# Side-chain replacements in a minibinder against Ta0767

The target was the UPF0150 protein Ta0767.

Target sequence: MKYTVIITKDEDGYYVVNVPALPGCFTQGKTKKEALINIKEAIRAYIESLKKHNEKIPRDNAEEITVHA

Starting binder sequence: MEPVAELKTRSGIHLEIYRFENEFGRSLVIVILDEKTKARALIAFLESDFERFLRLGIKAGREVGFSPELVKQLFDAAKDNAYDPTPSDFELLN

This is the structural model for those sequences.
């Protein structure tokens, strides 16, 4: 299953990652590699928590839009 | 997979702790769920960075409507239960 993630660098230089389709799902890491590993674990646990509580698993519905300027 | 620890408040807030091991060490995933509203905040971090992850947890909680005080109490509870979990009830902020 694929999820779009948003990666930003905070004022301390850490990579902060969140998942738009999974509200409240955040992590950070000193490197991009570390942060991406952490968000994978967070997504897995988010999905397991949804299953445990008989909740529907949100799908990634991010869209790309081409803009001609 | 199953959480290594679960705690539930009398107000219906669930705290679930997952433990992972990766090339950077042992990591924790803390899940905060309000069973009434279905609001969920979830933070993954390496065990060595707990205080920094508390700041991130406050940000994630704000996104889904959890107060900073609630998030801090749940993170403190998660830290106490991450390595030697014991089932327990506890009171959180009213």
């Amino acid at each position: 299953m694929k999820y779009t993630v948003i990666i930003t660098k905070d004022e301390d230089g850490y990579y902060v990652v969140n998942v738009p389709a999974l509200p409240g799902c955040f992590t950070q890491g000193k490197t991009k590699k570390e942060a991406l590993i952490n968000i994978k674990e967070a997504i897995r646990a988010y999905i397991e928590s949804l299953k445990k509580h008989n909740e529907k698993i949100p799908r990634d519905n991010a869209e790309e839009i081409t803009v001609h300027a | 997979m199953e959480p290594v620890a679960e705690l539930k408040t009398r107000s219906g807030i669930h705290l679930e702790i997952y433990r992972f091991e990766n090339e950077f060490g042992r990591s924790l995933v803390i899940v905060i769920l309000d069973e009434k509203t279905k609001a969920r905040a979830l933070i993954a971090f390496l065990e060595s960075d707990f205080e920094r992850f508390l700041r991130l947890g406050i940000k994630a909680g704000r996104e889904v409507g959890f107060s900073p005080e609630l998030v801090k109490q749940l993170f403190d509870a998660a830290k106490d239960n991450a390595y030697d979990p014991t089932p327990s009830d506890f009171e959180l902020l009213n």

All structures and binding effects described here were predicted by computation, and none was measured.

## Candidate 1

The first replacement was alanine 44 to tryptophan, in the binder's fourth strand. Ala44 made backbone hydrogen bonds to the target's Phe26 and Thr27 and lay against Asn38 and Ala42.

Computed binding stayed about level, and the starting sequence remained the working design. Tryptophan touched target Thr27 and Asn38 but lost the backbone bonds, which may have cancelled any benefit from its larger surface.

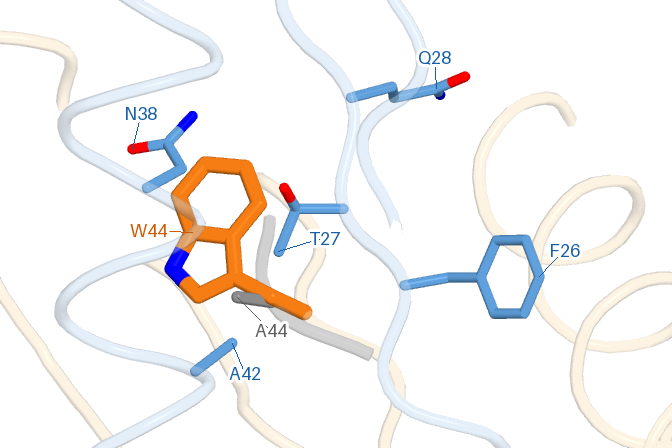
Alanine 44 to tryptophan, with the old side chain in gray, the new one in orange, and target residues including Phe26, Thr27 and Asn38 in blue. Each close-up shows one of several predicted models, with close polar atoms joined by dashes; only those that persist from model to model count as bonds in the text.

## Candidate 2

Phenylalanine 20 to glutamine, in the second strand, was paired with alanine 60 to tyrosine, in the first helix. Phe20 had touched target Glu41, and Ala60 had rested on target Gly24 and Phe26.

The pair left computed binding essentially unchanged. The complex could not be modelled reliably, so contacts offered no explanation.

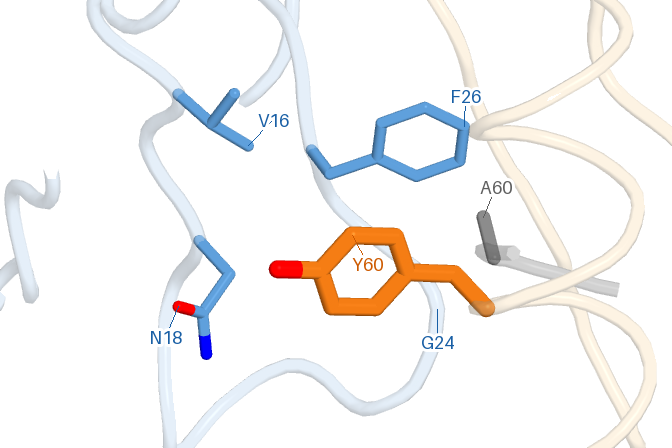
Alanine 60 to tyrosine, with target Val16, Asn18, Gly24 and Phe26.

## Candidate 3

Arginine 55 to asparagine altered a first-helix residue that formed a salt bridge with target Asp12.

Computed binding held steady. Asparagine made no lasting contact with the target, suggesting that the bridge had contributed little, as is common for charge pairs exposed to water.

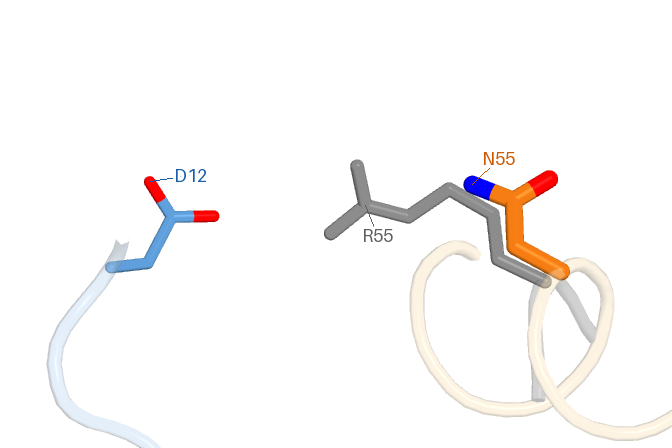
Arginine 55 to asparagine, with target Asp12.

## Candidate 4

In a binder loop, glutamate 23 to methionine replaced a side chain that paired with target Lys33 and leaned on Ile37.

There was no appreciable shift in computed binding. The binder's placement was too uncertain to show what methionine touched.

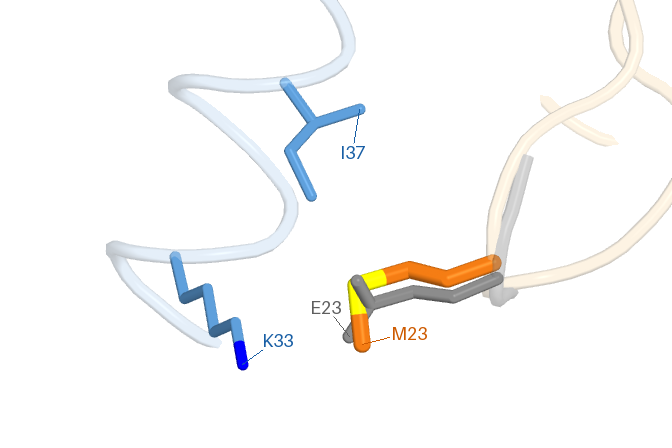
Glutamate 23 to methionine, with target Lys33 and Ile37.

## Candidate 5

This candidate combined glutamate 23 to aspartate, at the same loop position, with arginine 40 to proline. From the fourth strand, Arg40 lay across target Tyr46, Ser49 and Leu50, hydrogen-bonding to Ser49 and forming a salt bridge with Glu55.

Computed binding was much as before. The shorter aspartate lost hold of the target, while proline kept the contacts with target Tyr46 and Leu50. That nonpolar packing may have mattered more than the polar links.

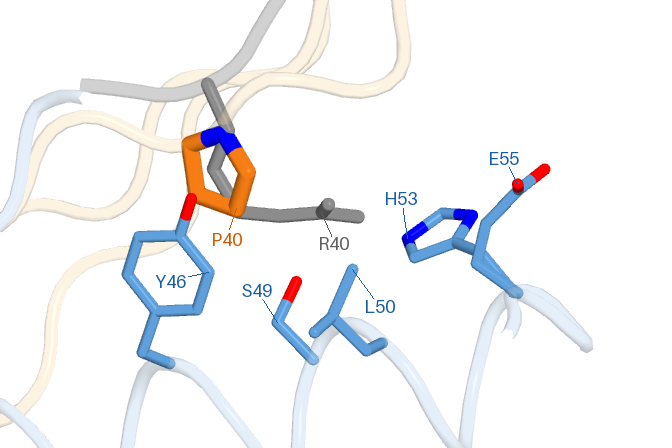
Arginine 40 to proline, with target Tyr46, Ser49, Leu50 and Glu55.

## Candidate 6

Leucine 33 to histidine came with alanine 60 to leucine. Leu33, in the third strand, touched target His53, while Ala60 faced target Gly24 and Phe26.

Computed binding scarcely moved. Histidine kept the His53 contact and added a hydrogen bond to target Glu55, but the new leucine found no stable partner. Binder Ala44 also lost its backbone bond to target Phe26, so gains and losses may have balanced.

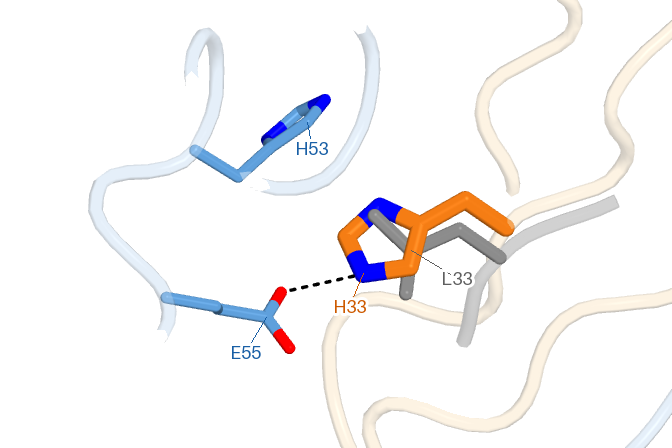
Leucine 33 to histidine, with target His53 and Glu55.

## Candidate 7

Leucine 33 to lysine and arginine 40 to histidine were made together. The leucine had met target His53, and the arginine target Tyr46, Ser49, Leu50 and Glu55.

In computed binding, the candidate roughly matched the working design, which was still the starting sequence. No dependable model of the complex was available to explain this.

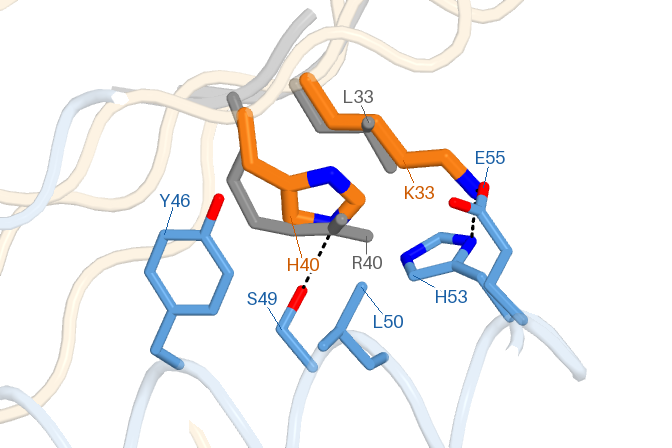
Arginine 40 to histidine and leucine 33 to lysine, with target Tyr46, Ser49, Leu50, His53 and Glu55.

## Candidate 8

Alanine 44 to isoleucine was combined with aspartate 49 to lysine. Ala44 joined the target strand at Phe26 and Thr27 and touched Asn38 and Ala42, whereas Asp49, in a binder loop, had no regular partner.

Computed binding went up, and both replacements entered the working design. Isoleucine added contact with target Glu41 but lost the backbone bond to Phe26, and lysine only grazed target Tyr14 and Lys30. Either the added packing or the altered charge could have helped, and this candidate did not separate them.

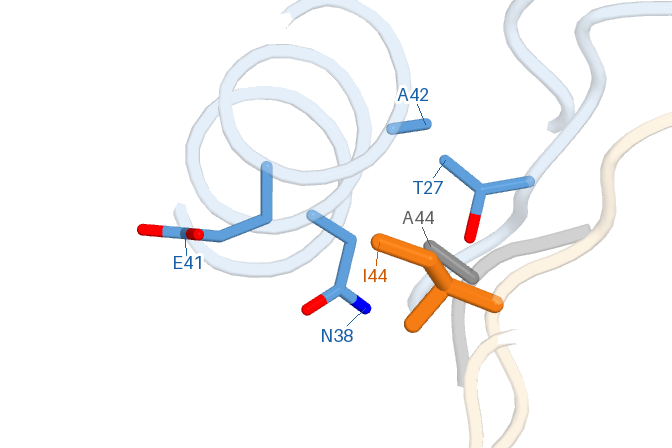
Alanine 44 to isoleucine, with target Thr27, Asn38, Glu41 and Ala42.

## Candidate 9

Phenylalanine 24 to leucine changed a loop residue that rested on Glu34 and Ile37 of the target helix.

Computed binding went down, so phenylalanine stayed. Leucine reached the same residues, but perhaps covered them less fully than the broad aromatic ring. Elsewhere, binder Glu16 traded a salt bridge with target Lys52 for a hydrogen bond to Ser49.

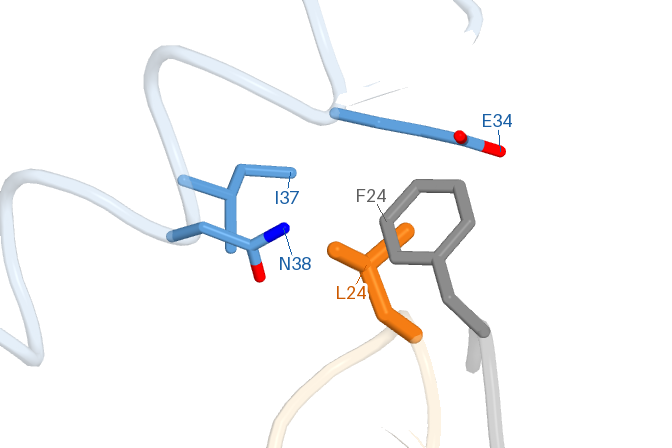
Phenylalanine 24 to leucine, with target Glu34, Ile37 and Asn38.

## Candidate 10

Leucine 42 to alanine fell in the binder's fourth strand. The leucine's backbone paired with target Gly24 and Phe26, and its side chain met Ala42, Ala45 and Tyr46 of the target helix.

With alanine, computed binding went up, and the replacement was carried forward. The backbone bonds and the Tyr46 contact survived, while binder His14 and Tyr18 gained contacts with target His53 and Ala45, respectively. A smaller side chain plausibly let the binder's sheet settle more comfortably against the helix.

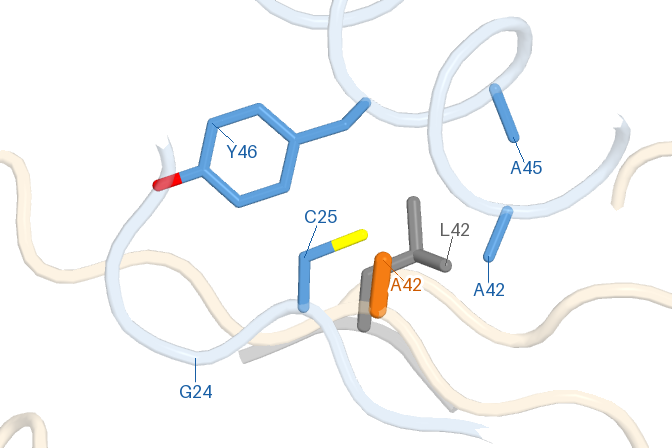
Leucine 42 to alanine, with target Gly24, Cys25, Ala42, Ala45 and Tyr46.

## Candidate 11

Alanine 41 to leucine enlarged the neighboring strand residue, which touched target Gly24.

Computed binding went up, and this became the working design. Leucine still touched only Gly24, and the binder's first helix lost some contacts with target Gly24 and Phe26. A larger nonpolar group may have covered the glycine better, although the contacts did not clearly explain the gain.

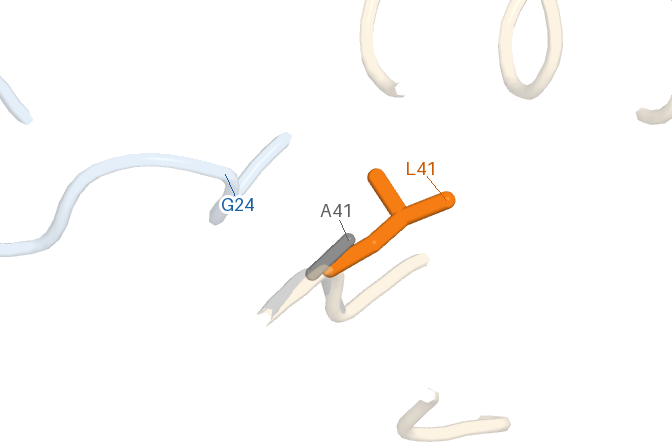
Alanine 41 to leucine, with target Gly24.

## Candidate 12

Asparagine 22 to lysine put a charge on a loop residue that lay against target Ile37 and hydrogen-bonded to Glu41.

Computed binding was about the same, and asparagine was retained. Lysine formed a salt bridge with target Glu41 and a hydrogen bond to Asn38, but binder Phe24 lost contact with target Ile37, possibly offsetting them.

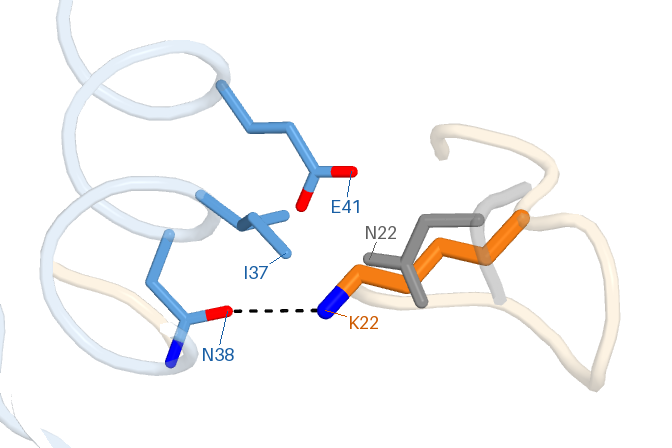
Asparagine 22 to lysine, with target Ile37, Asn38 and Glu41.

## Candidate 13

Glutamate 16 to serine accompanied phenylalanine 53 to alanine. Glu16, in the second strand, hydrogen-bonded to target Ser49 and His53 and touched Lys52. Phe53, in the binder's first helix, lay on target Gln28.

Together they sent computed binding up, and both were kept. Serine made no persistent contact and alanine only brushed Gln28, while binder Tyr18 and Asn22 gained hydrogen bonds to target Glu48 and Asn38, respectively. Removing bulk may have eased the fit, but neither replacement could be credited alone.

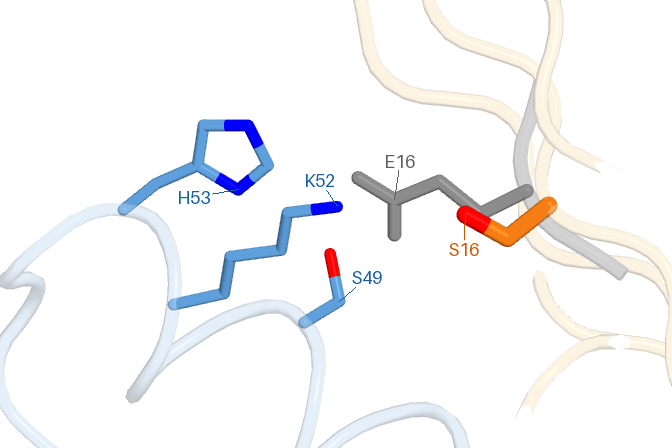
Glutamate 16 to serine, with target Ser49, Lys52 and His53.

## Candidate 14

Isoleucine 44 to alanine returned this strand position to its starting residue. In the working design, isoleucine touched target Thr27, Asn38, Glu41 and Ala42, with a backbone bond to Thr27.

Computed binding went up, and alanine was adopted. The backbone bond to target Phe26, absent with both isoleucine and tryptophan, reappeared, suggesting that a small residue allowed closer strand pairing. The result also hinted that binder Lys49 had driven the gain in candidate 8, though the surrounding sequence had since changed.

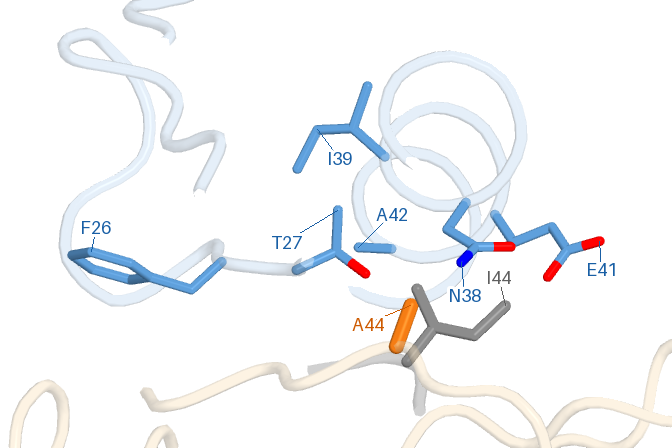
Isoleucine 44 to alanine, with target Phe26, Thr27, Asn38, Glu41 and Ala42.

## Candidate 15

Glutamate 63 to lysine reversed the charge of a first-helix residue that by now only skimmed target Phe26.

The reversal made no real difference to computed binding and was not kept. Lysine's contact was equally faint, so the position was probably too peripheral for its charge to matter.

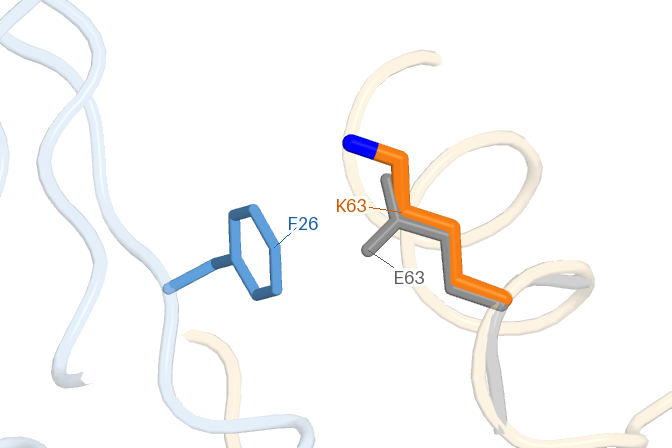
Glutamate 63 to lysine, with target Phe26.

## Candidate 16

Leucine 46 to aspartate was tried with glutamate 91 to arginine. Leu46, in the fourth strand, rested on target Glu34, while Glu91, in the binder's third helix, had no consistent target contact.

Computed binding remained about even, and the working design stood. Aspartate placed a negative charge near Glu34, arginine stayed unengaged, and binder Asn22 lost its bond to target Asn38. The contacts did not explain why this carried no clear cost.

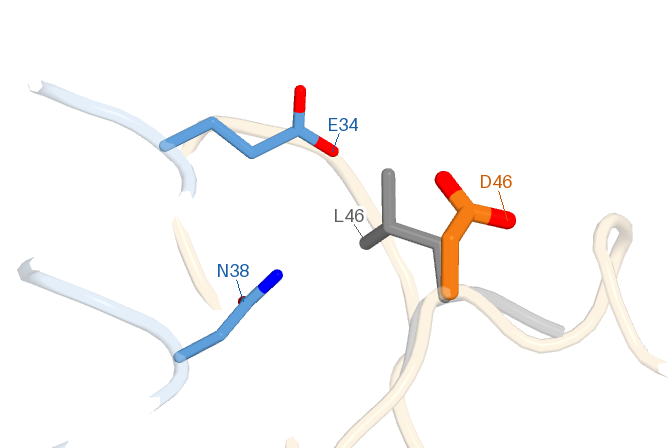
Leucine 46 to aspartate, with target Glu34 and Asn38.

## The final design and what the predictions favored

Candidate 14 was the best overall, with computed binding far above that of the start. It carried glutamate 16 to serine, alanine 41 to leucine, leucine 42 to alanine, aspartate 49 to lysine and phenylalanine 53 to alanine, and its interface was predicted with confidence.

Final binder sequence: MEPVAELKTRSGIHLSIYRFENEFGRSLVIVILDEKTKARLAIAFLESKFERALRLGIKAGREVGFSPELVKQLFDAAKDNAYDPTPSDFELLN

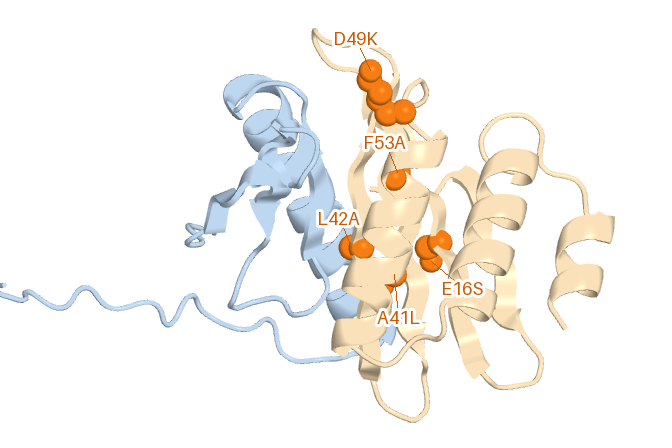
The whole final complex, with the target in pale blue, the binder in pale orange, and side chains that differ from the start as orange spheres.

The predictions favored a binder whose fourth strand paired, backbone to backbone, with target Gly24 and Phe26. Alanine suited binder positions 42 and 44, which faced the target helix, while the larger leucine suited position 41, over target Gly24. Binder Ser16, Lys49 and Ala53 were supported only as members of paired replacements.

Along the target helix, the models preferred phenylalanine to leucine at binder position 24, against Glu34 and Ile37. The binder's polar Asn22 and Ser27 hydrogen-bonded to target Glu41, its Tyr18 and Val29 covered target Ala45, and its Arg40 lay over target Tyr46 and Leu50. On the target's sheet, binder Leu56 and Ala60 covered Phe26, and binder Arg52 paired with Asp10 and Asp12. Several of these positions were never varied, so their ideal side chains remained unknown.

The predictions argued against bulky residues at binder positions 42 and 44 and against giving up the ring at position 24. Rearranging salt bridges around the rim offered little, whereas the clearest computed gains came from matching side-chain size to the space along the paired strand.